User: The target is Regulator of rDNA transcription protein 13 from Saccharomyces cerevisiae: MKCLYILSGHTDRIYSTIYDHERKRCISASMDTTIRIWDLENIRNNGECSYATNSASPCAKILGAMYTLRGHRALVGLLGLSDKFLVSASVDGSIRCWDANTYFLKHFFDHTQLNTITALHVSDEVLVSGSEGLLNIYDLNSGLLVRSDTLSGADNVWNVSFKDNTLVAAVERDKRNLLEILDFS

The starting nanobody, numbered sequentially along its chain, is: QLQLQESGPGLVKPSETLSLTCTVSGGPIPGSITFYGWIRQPPGKGLEWIGHIDDRDRTLYNPSLENRVTISVDTSKNQFSLKLSSVTAADTAVYYCARLELNPEANTLRLYRGQGTLVTVSS

Structure prediction before any mutation:
């Protein structure tokens, strides 16, 4: 086993990572409030590059971040990725939607009820977000909320998946862990 | 079962320090990183995240409050605390303590919130 790369840039503890397999990019979120991206397909697209000279990983390349995404004011607890969109959800209930290739901000969702987002599903069309007893569905192309409060009475929403007008949610309801399936026709 | 209980004075004079303690009962969740935090809700407004502290004493505070807020943990007492200095009437709110359990491998986050305690800032 050999360390090929050291991805530098974050100034505090890293809590979330995604590998974008199609673009061969590493995406991470940190306590420093930033999201950073490194390109592993075309390493010249990254920031400052050097070689480790005196570490436990001799000859590893040190890659500076390709992009740094700013704007979150609290810990980013969840990341979601589709072909078109990168979505970041913060513990303060805010959600940012970024272009998956260019990382320009496309949408910002900052609702007056700032419940912590505990479940996130991202596709090329739809964002589904879940919090304490609340599930929202957004159209990512328009940035509009298209359905709210779809899981009335659930104590927690732990995971969600949405395809072809079918939603599957992993919920806690009265201390029971359930899969709930909803049809949207 | 995980339980969180806020304690502290319900009335604080302007310019003084608001001080709250949260007592935690219930064990850790395996494979998770634990954060302790505070949330408040001023009358007629939405929830405002104050800040959090992780298991390594690393803090992140709401920028609007960061010069006045301190969050700390006392593991020997299973407690964590909030101190908010130089309070004004604008700091009147229901204050909630919170415990966050983040699992990076599963990309999951769980929130446990206390019942809340009203703190009024008044002469």
């Amino acid at each position: 086993m050999k360390c090929l790369y050291i991805l530098s840039g974050h100034t505090d503890r890293i809590y979330s990572t995604i590998y974008d397999h199609e673009r061969k990019r590493c995406i991470s979120a940190s306590m420093d409030t930033t999201i950073r991206i490194w390109d592993l397909e075309n390493i010249r697209n990254n920031g400052e590059c050097s070689y480790a000279t005196n570490s436990a990983s001799p000859c590893a390349k040190i890659l500076g971040a390709m992009y740094t995404l700013r704007g979150h004011r609290a810990l980013v607890g969840l990341l979601g990725l589709s072909d078109k969109f990168l979505v970041s959800a913060s513990v303060d209930g805010s959600i940012r939607c970024w272009d998956a290739n260019t990382y320009f901000l496309k949408h910002f969702f900052d609702h007056t009820q700032l419940n912590t987002i505990t479940a996130l599903h991202v596709s090329d069309e739809v964002l589904v977000s879940g919090s304490e007893g609340l599930l929202n569905i957004y159209d990512l192309n328009s940035g509009l909320l298209v359905r709210s409060d779809t899981l009335s009475g659930a104590d927690n929403v732990w995971n969600v998946s949405f395809k072809d007008n079918t939603l599957v949610a992993a919920v806690e309801r009265d201390k029971r862990n359930l899969l709930e399936i909803l049809d949207f026709s | 079962q995980l339980q969180l209980q806020e304690s502290g004075p319900g009335l604080v004079k302007p310019s003084e320090t608001l001080s709250l303690t949260c007592t935690v009962s219930g064990g850790p969740i395996p494979g998770s990183i634990t954060f302790y935090g505070w949330i408040r809700q001023p009358p007629g407004k939405g929830l405002e995240w104050i800040g959090h502290i992780d298991d390594r004493d690393r803090t992140l505070y709401n920028p609007s409050l960061e010069n006045r807020v301190t969050i700390s943990v006392d593991t020997s007492k299973n407690q964590f605390s909030l101190k908010l200095s130089s309070v004004t009437a604008a700091d009147t709110a229901v204050y909630y303590c919170a415990r966050l359990e983040l699992n990076p491998e599963a990309n999951t986050l769980r929130l446990y919130r206390g019942q809340g305690t009203l703190v009024t800032v008044s002469s």

Advisor: All structures and binding changes here are computed predictions, not measurements.

User: The first trial is Thr59→Phe + Pro104→Leu, at binder residues that graze target Met31 and Tyr15, respectively. Is this variant predicted to bind more strongly?

Advisor: No, it is predicted to bind more weakly, so the start remains the working design. Leu104 rests against target Tyr15, but binder Asp54 loses its salt bridge to target Arg13, which may outweigh that gain.

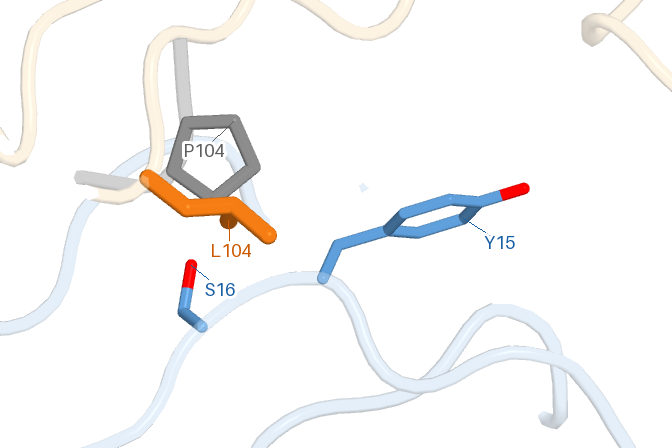
Pro104→Leu near target Tyr15 and Ser16, with the old side chain gray, the new one orange and target residues blue. Here and below, any dashes link polar atoms that lie close in one sampled model; only those that persist from model to model count as bonds in the text.

User: Arg58 in CDR2 forms a salt bridge with target Asp12 and touches target Arg13; binder Ser32 and Ala106 make no lasting contact. With Ser32→Thr + Arg58→Ser + Ala106→Leu, is binding tightened or loosened?

Advisor: Tightened, by the prediction, and this becomes the working design. Ser58 hydrogen-bonds to target Asp12, and packing appears elsewhere on target Arg73, Thr116 and Thr118. Removing a positive charge beside Arg13 may help, but no mutation is isolated.

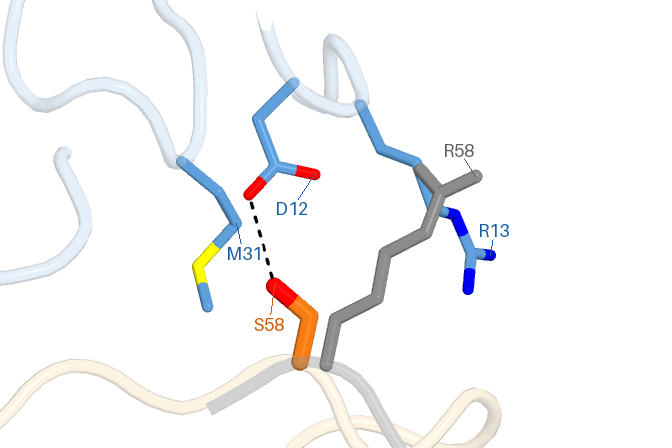
Arg58→Ser near target Asp12, Arg13 and Met31.

User: Ile29 in CDR1 is off the interface, while Leu111 in CDR3 touches target Glu132. Does Ile29→Leu + Leu111→Ser hurt binding?

Advisor: Yes, it hurts predicted binding. Ser111 only brushes the target, and binder His52 loses its hold on target Met31 and Leu75. Either mutation could be responsible.

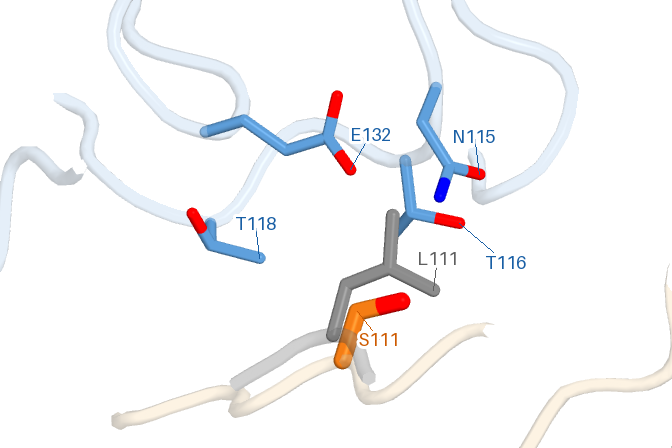
Leu111→Ser near target Asn115, Thr116, Thr118 and Glu132.

User: In CDR2, His52 contacts target Met31 and Leu75, hydrogen-bonding to the latter's backbone, and Arg56 lies against target Arg13. Is the effect of His52→Phe + Arg56→Gln on affinity positive, negative, or null?

Advisor: Null, as modelled, so neither is kept. Phe52 covers target Met31, Ala74 and Leu75, and Gln56 still touches Arg13. Ring packing may offset the missing hydrogen bond.

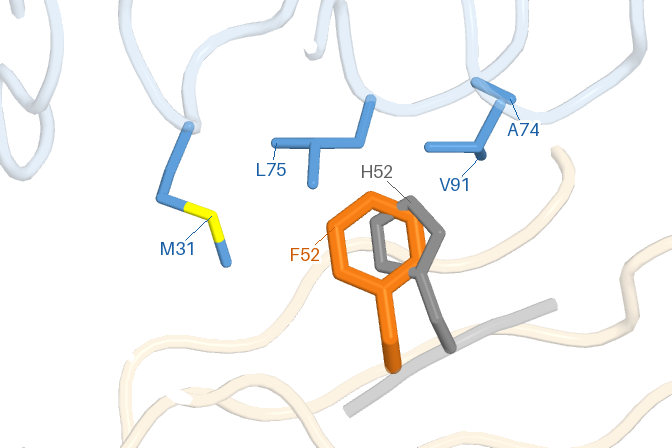
His52→Phe near target Met31, Ala74, Leu75 and Val91.

User: Ser58 bonds to target Asp12. In CDR3, Leu100 touches target Val91 and Thr116, and Leu109 touches target Leu78, Thr116 and Thr118. Does Ser58→Tyr + Leu100→Gln + Leu109→Thr make it bind better?

Advisor: No, predicted binding is far worse. The binder cannot be placed reliably, so its new contacts are unknown. Making two hydrophobic contact residues polar is a plausible cause, as is the bulky tyrosine.

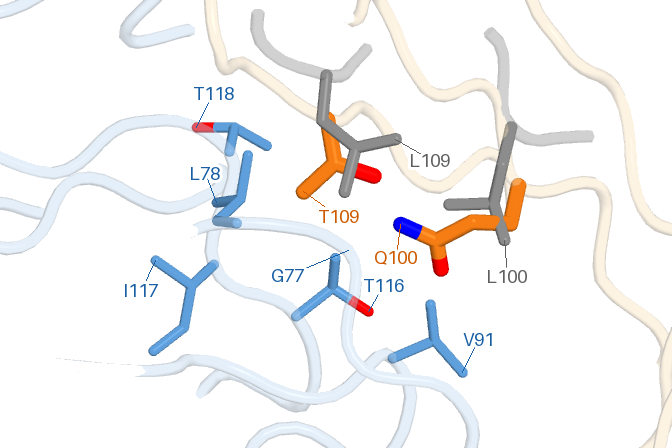
Leu100→Gln + Leu109→Thr near target Leu78, Val91, Thr116 and Thr118.

User: Suppose Ser58→Leu + Leu102→Thr replaced that same serine and a CDR3 leucine lying on target Tyr15 and Gly77. What would happen?

Advisor: Binding would be expected to weaken. Leu58 meets target Asp12 and Met31 without a hydrogen bond, while Thr102 bonds to the backbone of target Tyr15. Binder His52 also loses target Leu75, which may contribute.

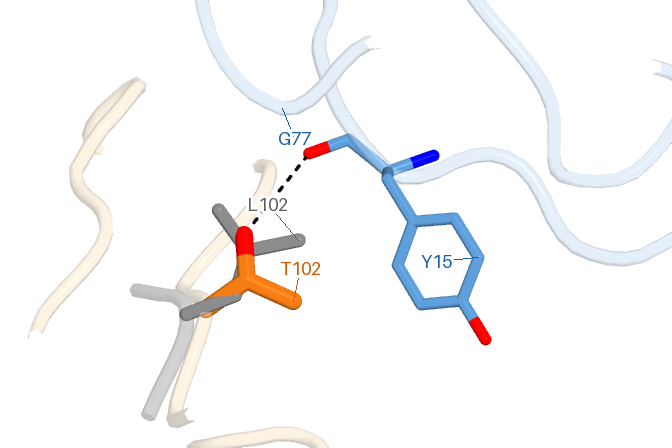
Leu102→Thr near target Tyr15 and Gly77.

User: His52 holds target Met31 and Leu75, and Tyr61 in CDR2 skims target Arg73. Is the His52→Met + Tyr61→Trp variant predicted to bind more strongly?

Advisor: No, it is predicted to bind more weakly. Met52 keeps only the packing on Leu75, and Trp61 finds no stable partner. A flexible chain may fill position 52 less well than a ring.

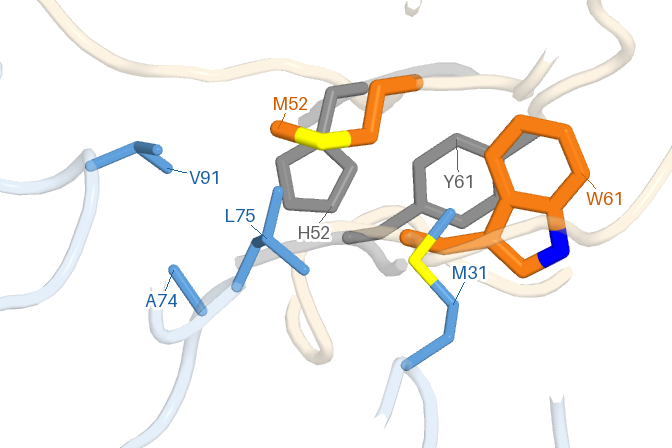
His52→Met + Tyr61→Trp with target Met31, Ala74, Leu75 and Val91.

User: Arg56 sits by the like-charged target Arg13, and Pro104 in CDR3 grazes target Tyr15. With Arg56→Ala + Pro104→Leu, is binding tightened or loosened?

Advisor: Neither, by the prediction, and the working design stands. Ala56 touches Arg13 and Leu104 packs against Tyr15, but CDR3 contacts with target Gly77 and Thr118 disappear, perhaps cancelling any gain.

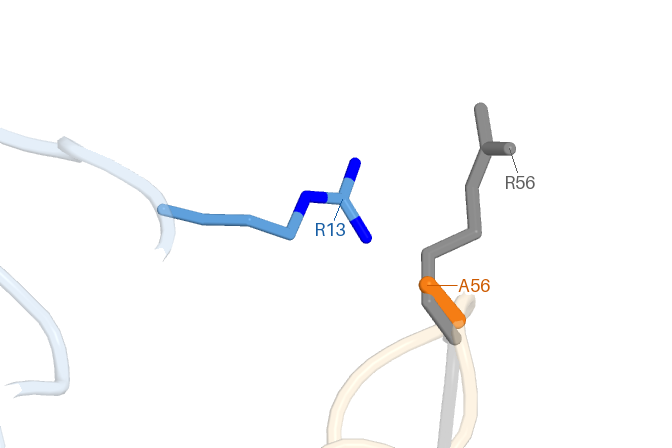
Arg56→Ala near target Arg13.

User: Ser58 bonds to target Asp12, and Leu111 leans on target Glu132. Does Ser58→Arg + Leu111→Glu hurt binding?

Advisor: Yes, computed binding suffers. Arg58 regains its salt bridge and Glu111 bonds to target Thr116, but its negative charge now sits near Glu132. Repulsion may contribute.

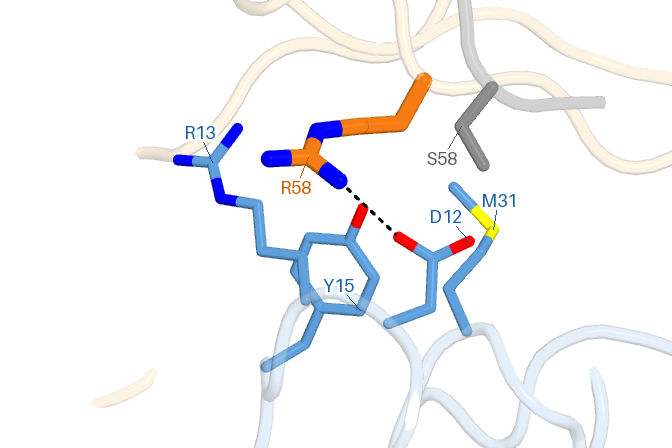
Ser58→Arg near target Asp12, Arg13, Tyr15 and Met31.

User: Arg56 touches target Arg13, while Leu106 in CDR3 has no regular partner. Is the effect of Arg56→Ser + Leu106→Ala positive, negative, or null?

Advisor: Null, as predicted, so neither carries forward. Ser56 hydrogen-bonds to Arg13 and Ala106 stays clear of the target. Both positions seem tolerant.

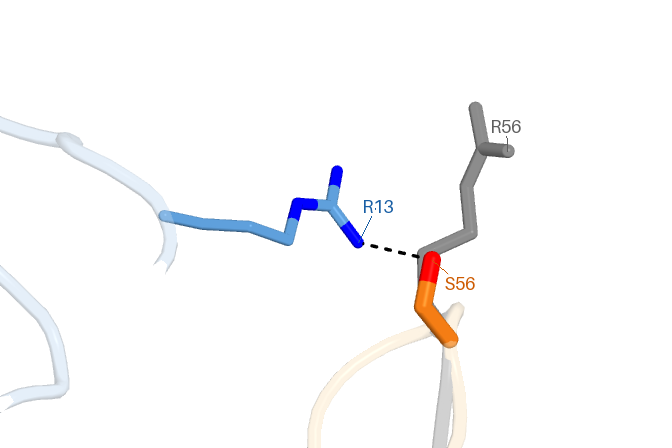
Arg56→Ser near target Arg13.

User: In CDR2, Asp54 forms a salt bridge with target Arg13 and a hydrogen bond with target Tyr15, and Leu60 rests on target Thr33 and Ala74. Does Asp54→Val + Leu60→Gln improve binding?

Advisor: No, predicted binding is far worse. Val54 merely touches target Met31, and although Gln60 bonds to the backbone of target Met31 and Leu75, binder His52 loses both residues. Losing the aspartate's polar contacts probably matters, though the glutamine may share the blame.

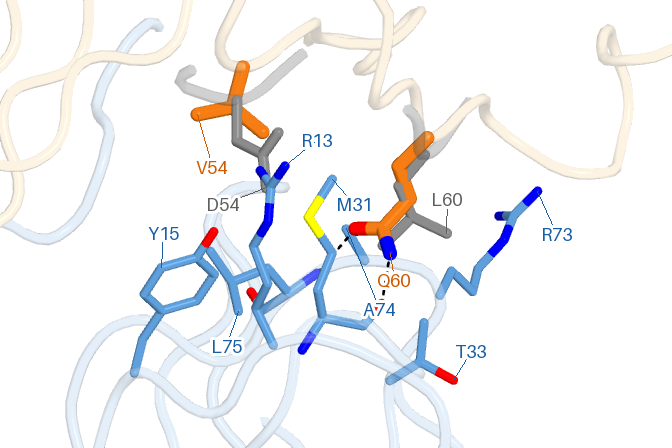
Asp54→Val + Leu60→Gln near target Arg13, Tyr15, Met31, Ala74 and Leu75.

User: Suppose Thr59→Tyr + Leu60→Ile replaced that leucine and its neighbour, which brushes target Met31. What would happen?

Advisor: Little change is predicted, and neither is kept. Tyr59 remains marginal, while Ile60 contacts target Met31, Thr33, Ala74 and Leu75. Another branched hydrophobic residue apparently suits this patch.

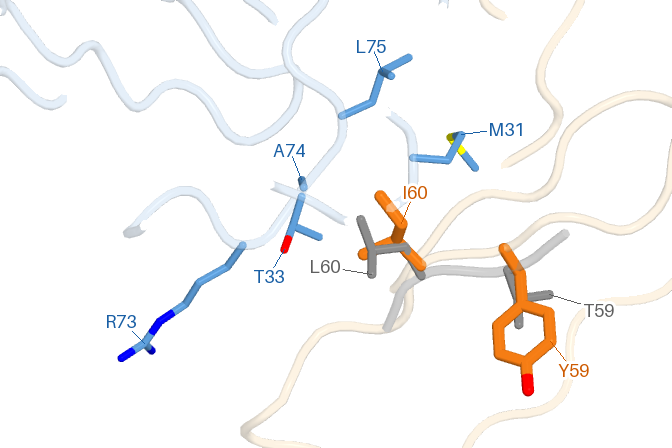
Thr59→Tyr + Leu60→Ile near target Met31, Thr33, Ala74 and Leu75.

User: Asp57 in CDR2 makes no lasting contact, and Leu111 touches target Glu132. Is the Asp57→Gly + Leu111→Glu variant predicted to bind more strongly?

Advisor: No, the prediction is weaker binding. Glu111 again bonds to target Thr116, while binder His52 loses its backbone hydrogen bond. Both glutamate variants fare worse, suggesting an acid is a poor fit here.

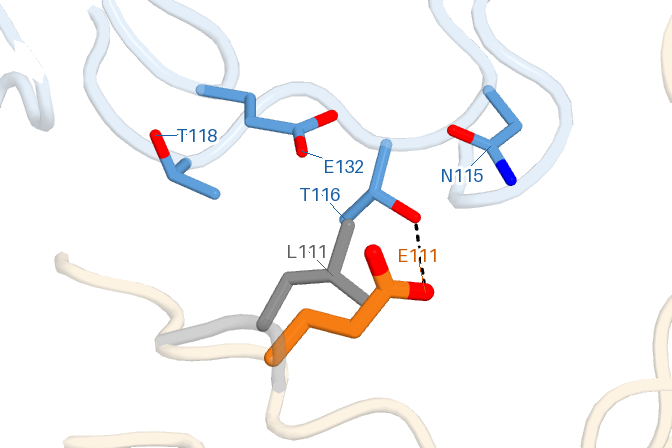
Leu111→Glu near target Asn115, Thr116, Thr118 and Glu132.

User: Glu101 in CDR3 has no stable target contact, and Leu111 still meets target Glu132. With Glu101→Phe + Leu111→Ser, is binding tightened or loosened?

Advisor: Tightened, as modelled, giving a new working design. Ser111 touches target Thr116 and binder Tyr112 gains target Trp158, while Phe101 stays off the interface. Since Ser111 appeared earlier in a losing pair, Phe101 may help indirectly, perhaps by shaping the loop.

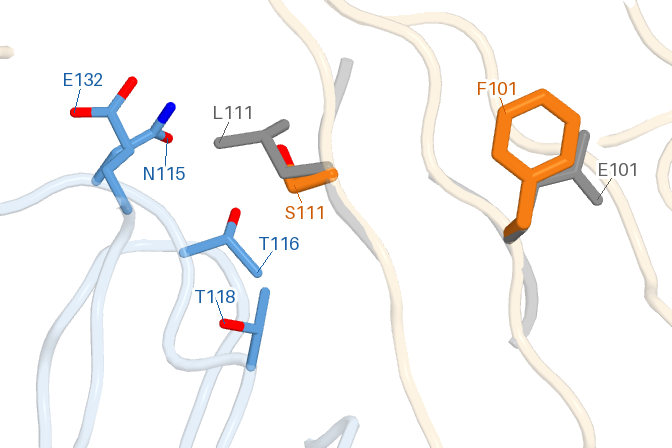
Glu101→Phe + Leu111→Ser with target Asn115, Thr116, Thr118 and Glu132.

User: His52 lies against target Met31 and Leu75, and Arg110 in CDR3 against target Trp158. Does His52→Val + Arg110→Val hurt binding?

Advisor: Yes, predicted binding drops. Val110 retains Trp158, but Val52 reaches only Leu75, and binder Asp54 loses its bond to target Tyr15. Valine may be too small for position 52.

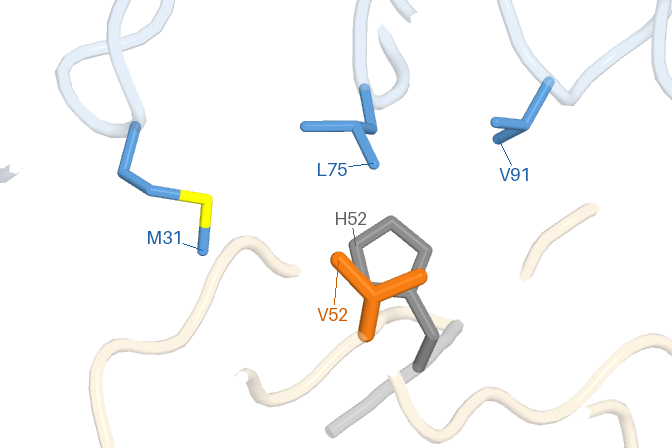
His52→Val near target Met31, Leu75 and Val91.

User: Thr59 skims target Met31, and Ser111 touches target Thr116. Is the effect of Thr59→Ala + Ser111→Leu positive, negative, or null?

Advisor: Slightly positive in the prediction, so both join the working design. Each keeps the same partner, while binder His52 gains target Val91 and binder Leu60 gains target Met31. That extra packing may explain the small benefit.

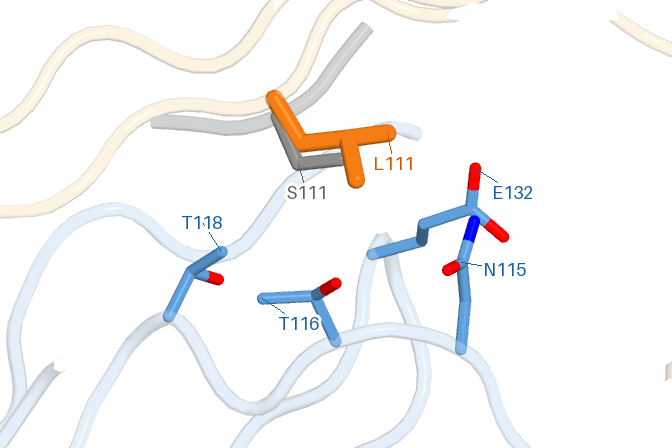
Ser111→Leu near target Asn115, Thr116, Thr118 and Glu132.

User: Leu60 touches target Met31, Thr33 and Ala74; Leu100 touches target Val91 and Thr116; and Leu111 shares Thr116. Does Leu60→Phe + Leu100→Val + Leu111→His make it bind better?

Advisor: No, computed binding is far worse. His111 bonds to target Thr116 and Glu132, but Phe60 trades Met31 for target Arg73, Val100 loses Thr116, and binder His52 loses its backbone bond. The changed shapes probably disturb the fit.

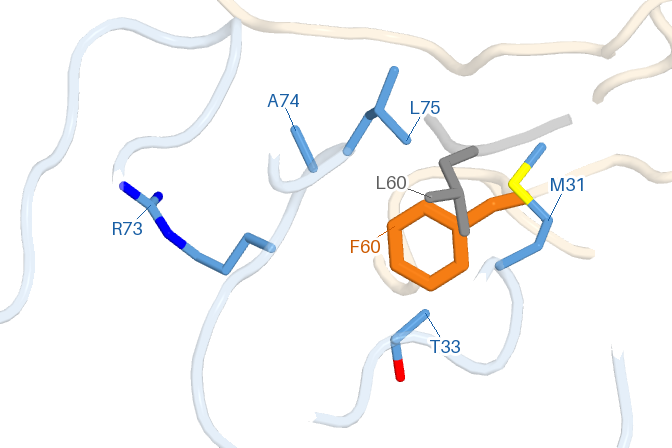
Leu60→Phe near target Met31, Thr33, Arg73, Ala74 and Leu75.

User: Which design is best overall?

Advisor: The one carrying Ser32→Thr + Arg58→Ser + Thr59→Ala + Glu101→Phe + Ala106→Leu. It is predicted to bind far better than the start, with a confidently modelled interface.

Its sequence is: QLQLQESGPGLVKPSETLSLTCTVSGGPIPGTITFYGWIRQPPGKGLEWIGHIDDRDSALYNPSLENRVTISVDTSKNQFSLKLSSVTAADTAVYYCARLFLNPELNTLRLYRGQGTLVTVSS

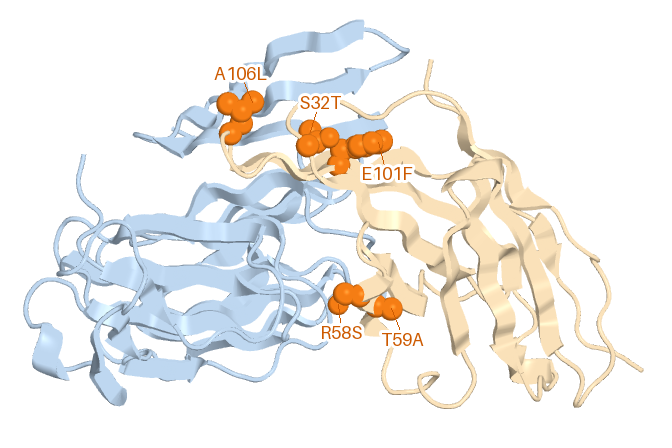
The final complex, with the target pale blue, the binder pale orange and side chains that differ from the start as orange spheres.

User: What does this target want from a binder?

Advisor: The predictions favor a CDR2 with acidic Asp54 and Asp55 facing target Arg13, and a small polar Ser58 by target Asp12. Around target Met31, Ala74 and Leu75, they favor a ring at binder position 52, histidine or phenylalanine, and leucine or isoleucine at 60. Position 56 is permissive.

Elsewhere, binder Ile33, Phe35 and Leu102 surround target Tyr15, leucines at 100, 109 and 111 cover target Thr116, and binder Arg113 pairs with target Glu132. The best variants also carry Phe101, which makes no steady contact itself, and can accommodate serine at 111.

The predictions disfavor variants that remove Asp54, put methionine or valine at 52, put glutamine or phenylalanine at 60, place glutamate at 111, or make the leucines at 100, 102 and 109 smaller or polar. Because the mutations come in groups, each single-position preference is an inference.